Side-chain chemistry of a minibinder against a cyclophilin TM1367-like domain

This site asks a binder to cover exposed aromatic rings and proline-rich loops while accommodating the charged groups and backbone polar atoms around them. The target is a cyclophilin TM1367-like domain-containing protein from the TACK group, and the binder is a three-helix miniprotein of 65 residues. All structures and outcomes here are predictions, with no experimental measurements behind them.

Target sequence: MKHKIHIDVESSKIILKLDDTYSPKTVNEFVEKLPFTVDLNVWGDEIYSSKSPITQPEENAKSPVELNDVAYWPTGKAICLFYGPTPIGNPGEITPASPVNVIGKVVSPDKSILSMVDGTKATFRKA

Starting binder: MKKYILNKKEREEIEEKLRKRYREYYGGDEKEEEKFIKSFFRFYDFIVEDDEDYEGTLEYIFSRL

Each round makes one mutation in the incumbent, the best design so far.

Round 1. The first mutation is F to M at position 40, in helix 2, where the ring rests against target W43 and P87. Computed against the incumbent, it is negative for binding. No reliable bound arrangement emerges, which suggests that a flexible thioether cannot replace a flat ring here.

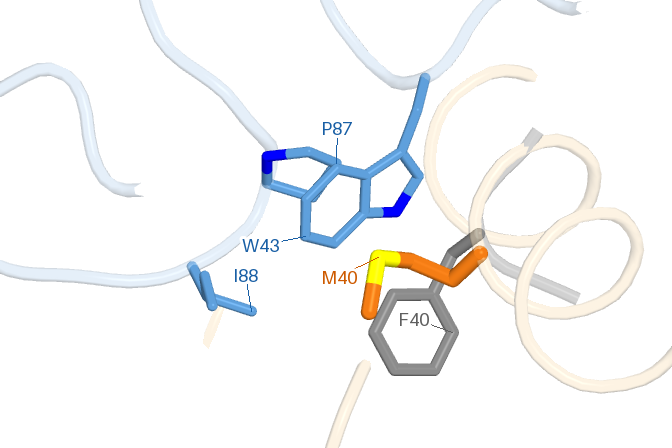
F to M at position 40, with the old side chain gray, the new one orange, and target W43, P87 and I88 blue. Each close-up shows one of several predicted models, with close polar atoms joined by dashes; the text follows the consensus of the predictions, so the two can differ.

Round 2. F to D at position 36 replaces a helix 2 ring lying over target G44 and P87. The predicted association seems to deteriorate. The binder's placement becomes uncertain, probably because a carboxylate covers little of this patch and is costly to desolvate.

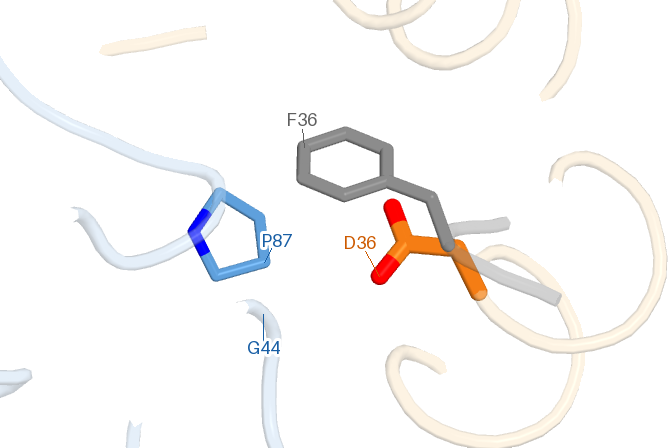
F to D at position 36, beside target G44 and P87.

Round 3. L to P at position 65 alters the binder's last residue, which only grazes target P87 and I88. Predicted binding comes out weaker than for the incumbent. There is no dependable complex to inspect, but proline may distort the end of helix 3, where binder R64 makes a backbone hydrogen bond to target G89.

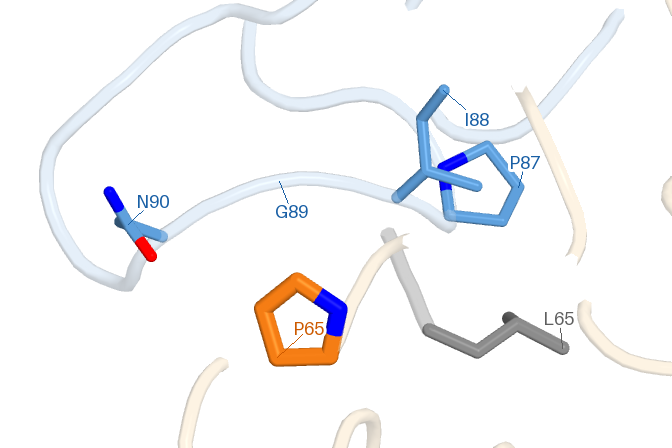
L to P at position 65, laid onto the earlier pose, with target P87, I88, G89 and N90.

Round 4. Y to W at position 60 enlarges a helix 3 residue that hydrogen-bonds to target S63 and touches A97 and S98. The computed outcome is flat for binding, so tyrosine stays. The indole contacts target S63, A97, S98 and P99 and hydrogen-bonds to the backbone at P96 and A97. Binder Y25 gains a bond to the target G89 backbone while binder F46 loses target Y48, so gains and losses may cancel.

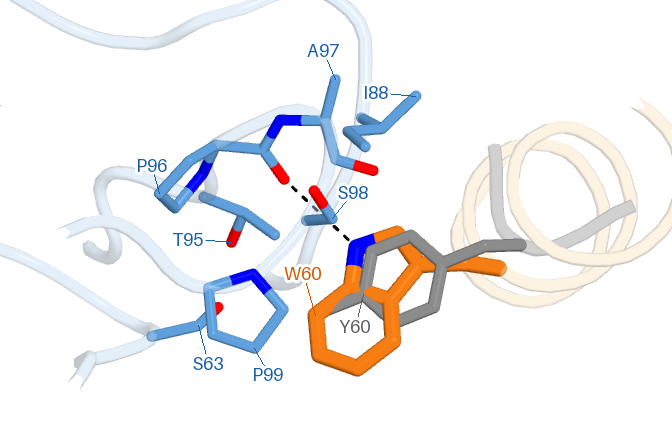
Y to W at position 60, among target residues including S63, P96, A97, S98 and P99.

Round 5. S to V at position 39 changes a helix 2 serine that brushes target V42, W43 and G44. The modelled association seems to deteriorate. The binder finds no convincing placement; perhaps a nonpolar, beta-branched side chain suits neither the helix nor this edge of the site.

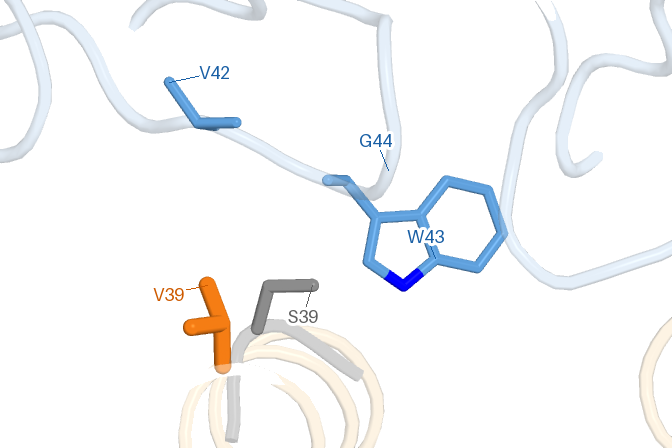
S to V at position 39, facing target V42, W43 and G44.

Round 6. G to Y at position 28 falls in a binder loop, at a residue with no persistent target contact. Predicted binding comes out stronger, and Y28 is carried forward. The tyrosine makes no lasting contact either. Nearby, binder Y25 gains a hydrogen bond to the target T86 backbone and binder Y26 settles against target D45, while contacts with target P91 and S98 lapse. The benefit may be indirect, through the loop's conformation.

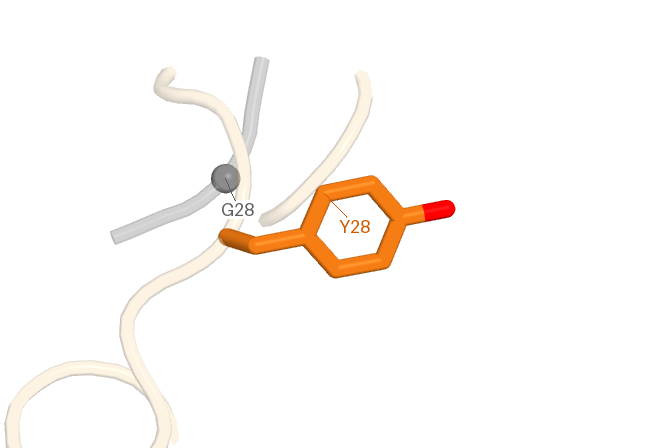
G to Y at position 28, with no target residue near enough to draw.

Round 7. S to R at position 39 revisits the serine skimming target V42, W43 and G44. Computed against the incumbent, this is positive for binding, and R39 is kept. The arginine lies along target V42 and D118 and forms a salt bridge with the latter, so reach and charge together probably account for the gain.

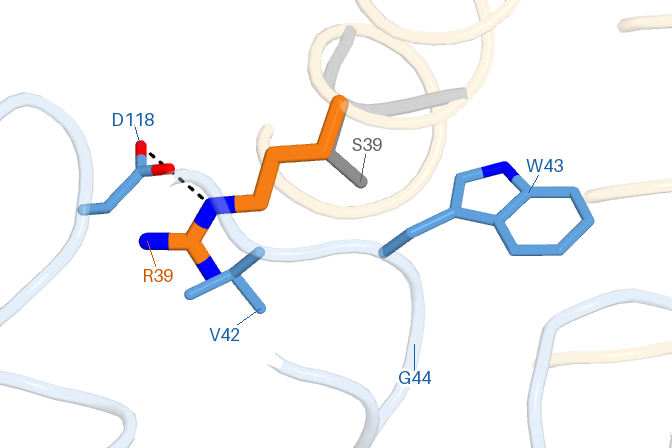
S to R at position 39, with target V42, W43, G44 and D118.

Round 8. F to Y at position 40 adds a hydroxyl to the ring against target W43 and P87. The predicted association seems to hold, and phenylalanine stays. Tyrosine keeps P87 but loses W43, and the binder's Y25 and Y60 lose their contacts with target T86 and I88, respectively. Retaining an aromatic ring apparently suffices.

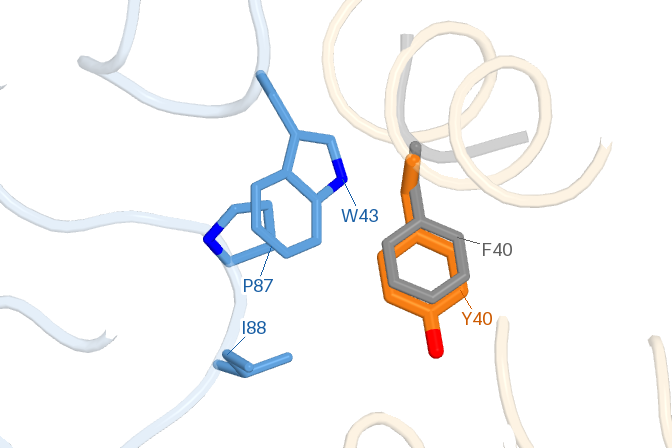
F to Y at position 40, near target W43, P87 and I88.

Round 9. F to L at position 40 swaps that same ring on target W43 and P87 for a branched aliphatic group. Predicted binding comes out far weaker than for the incumbent, with no trustworthy complex. Taken with methionine and tyrosine, this argues that the position needs an aromatic face, beyond simple hydrophobicity.

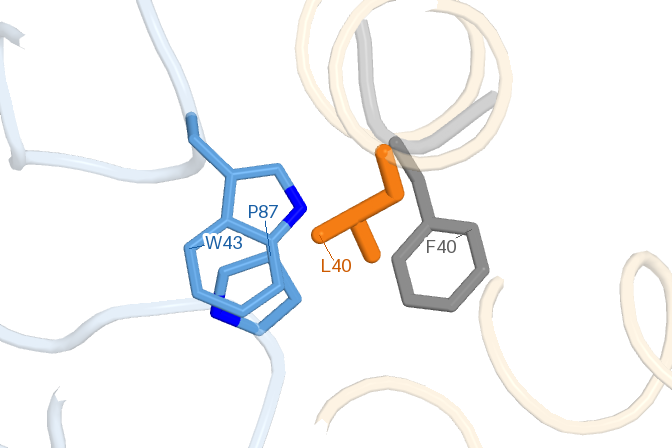
F to L at position 40, laid onto the earlier pose, with target W43 and P87.

Round 10. F to Y at position 36 modifies the ring covering target G44 and P87. The computed result is flat for binding, leaving the incumbent in place. Both contacts survive, although binder Y25 loses its bond to target T86. Unlike aspartate, tyrosine presumably preserves the broad surface this patch needs.

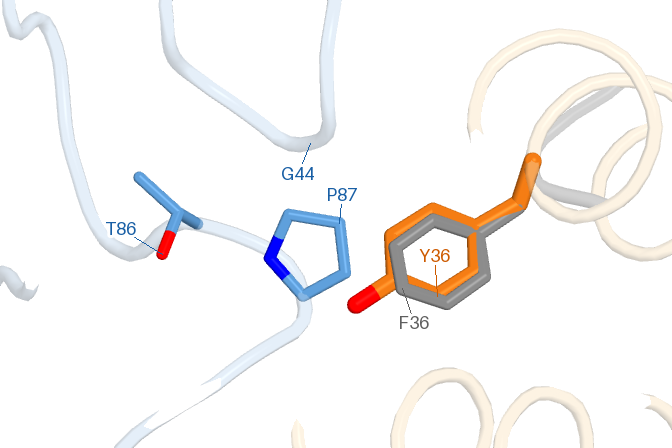
F to Y at position 36, beside target G44, T86 and P87.

Round 11. R to L at position 42 replaces a helix 2 arginine that touches target N41 and pairs with D118. The modelled association seems to deteriorate. Leucine scarcely reaches target N41 and Y48, and the missing salt bridge is the likely cost.

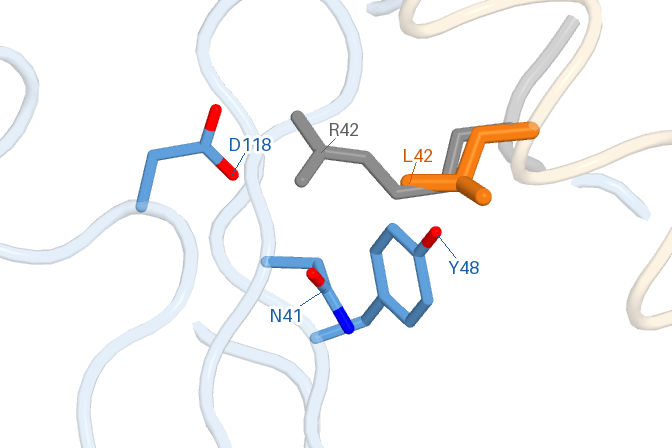
R to L at position 42, with target N41, Y48 and D118.

Round 12. F to N at position 46 changes a helix 2 ring seated against target Y48, W73 and G76. Predicted binding comes out far weaker. Asparagine holds no stable contact, the binder shifts, and its I61 leaves target A97. A small amide probably cannot anchor the helix on this aromatic surface.

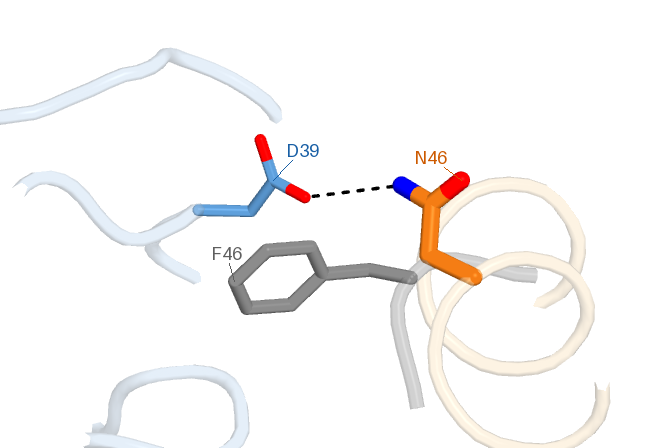
F to N at position 46, with the old binder laid onto the new pose and target D39 drawn.

Round 13. F to Y at position 43 adds a hydroxyl to the helix 2 ring nestled among target W43, Y48, W73 and A97. Computed against the incumbent, it is strongly negative for binding. No credible docking remains, and my inference is that this pocket offers the hydroxyl too little room or no polar partner.

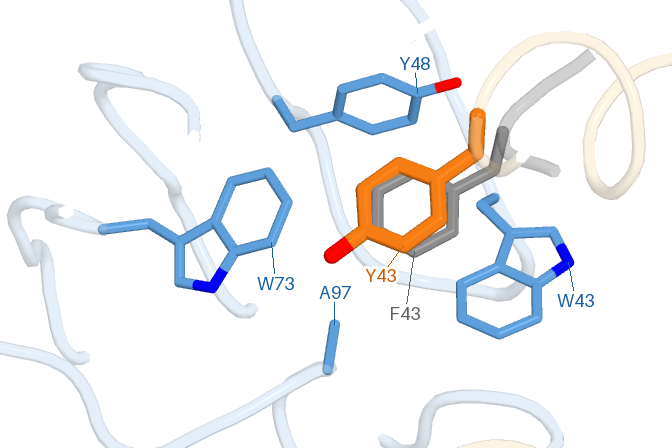
F to Y at position 43, among target W43, Y48, W73 and A97.

Round 14. D to E at position 50 lengthens an acid at the end of helix 2 that lightly touches target K51 and T75. The predicted association seems to improve, and E50 joins the incumbent. Glutamate merely skims the same residues and target G76, so the contacts do not explain the gain.

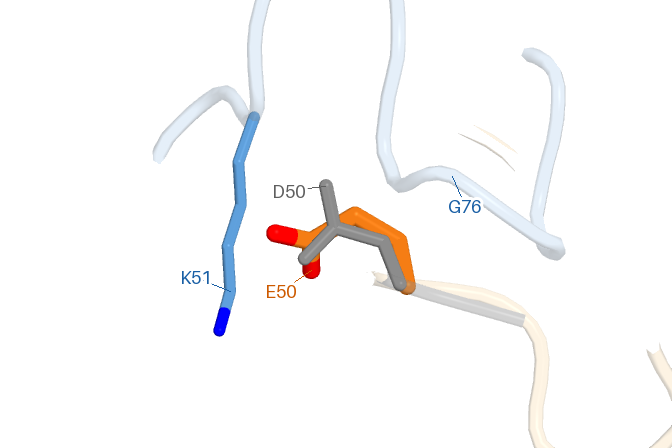
D to E at position 50, near target K51 and G76.

Round 15. R to N at position 64 shortens a helix 3 residue that leans on target I88 and bonds to G89, backbone to backbone. Predicted binding comes out about equal, and arginine stays. Asparagine keeps the hydrogen bond but gives up I88, suggesting that this side-chain contact contributes little.

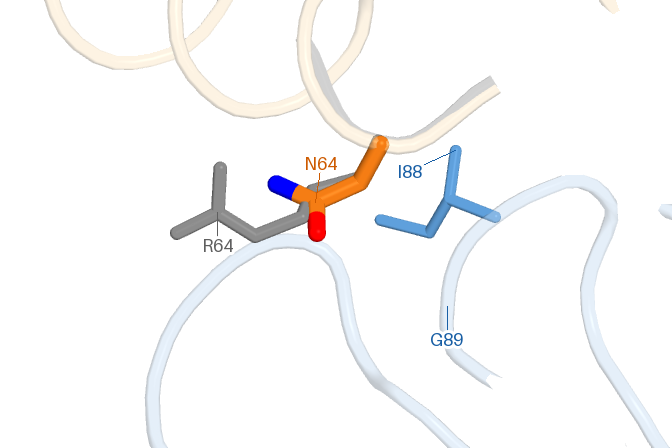
R to N at position 64, beside target I88 and G89.

Round 16. R to I at position 39 replaces the arginine that contacts target V42 and pairs with D118. The computed outcome is negative for binding. Isoleucine sits against target V42 and W43 without a salt bridge. Binder I47 gains target W73, but binder F36 and F46 lose target G44 and Y48, respectively. As with valine, branched hydrophobic bulk seems a poor match.

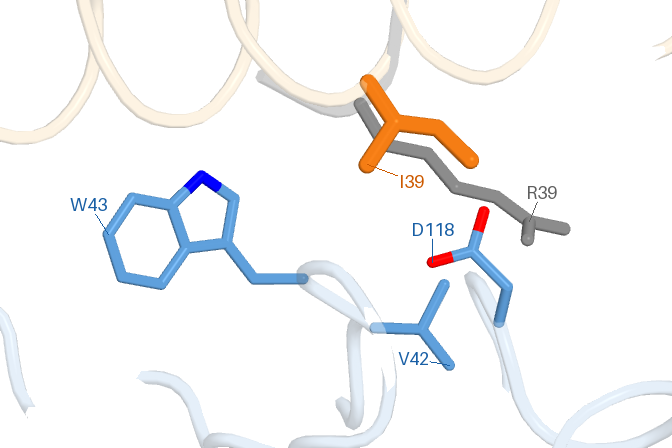
R to I at position 39, with target V42, W43 and D118.

Round 17. R to W at position 64 returns to the arginine on target I88 and G89. The modelled association seems to hold, and the incumbent stands. Tryptophan spreads over target I88, G89 and N90, perhaps offsetting the backbone hydrogen bond that is no longer seen.

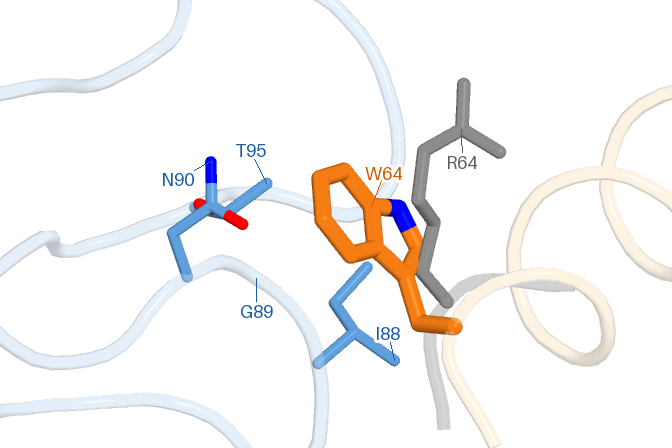
R to W at position 64, near target I88, G89, N90 and T95.

Round 18. E to N at position 50 neutralizes the glutamate grazing target K51, T75 and G76. Predicted binding comes out about equal, so glutamate remains. Asparagine just brushes T75, which suggests that attraction to target K51 is not what matters here.

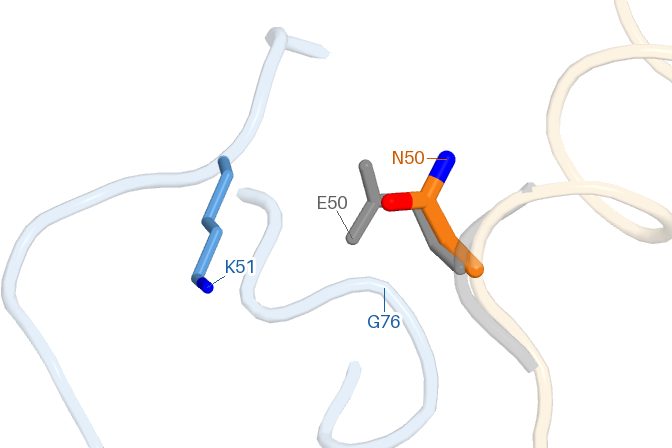
E to N at position 50, near target K51 and G76.

The best design is the round 14 incumbent, combining G to Y at position 28, S to R at position 39 and D to E at position 50. It is predicted to bind far better than the start, with a confidently modelled interface.

Final binder: MKKYILNKKEREEIEEKLRKRYREYYGYDEKEEEKFIKRFFRFYDFIVEEDEDYEGTLEYIFSRL

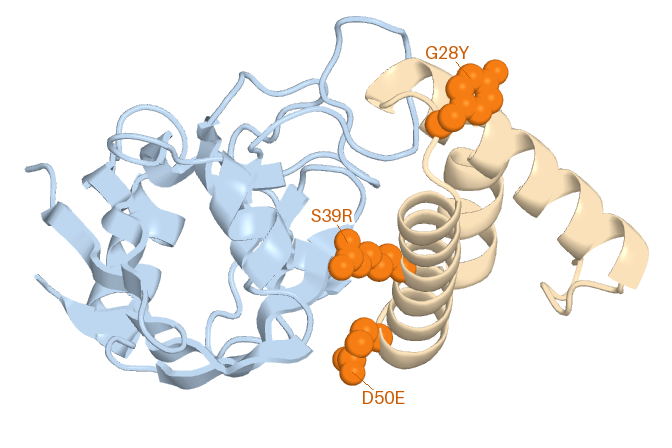
The final complex, with the target pale blue, the binder pale orange and the side chains that differ from the start as orange spheres.

The predictions favor an aromatic stripe along binder helix 2. Positions 36 and 40, over target P87, accept F or Y, while F43 and F46 cover target Y48 and W73. Beside them, arginines at binder positions 39 and 42 pair with target D118. Binder R21, Y25, Y26, D51 and I61 also make contacts but are untested.

There is more freedom at the binder's edges: Y or W at 60, R, N or W at 64, and E or N at 50, while Y is preferred to G at 28. The predictions disfavor nonaromatic replacements at 36, 40 and 46, a hydroxyl on the ring at 43, branched hydrophobic residues at 39 and 42, and proline at 65.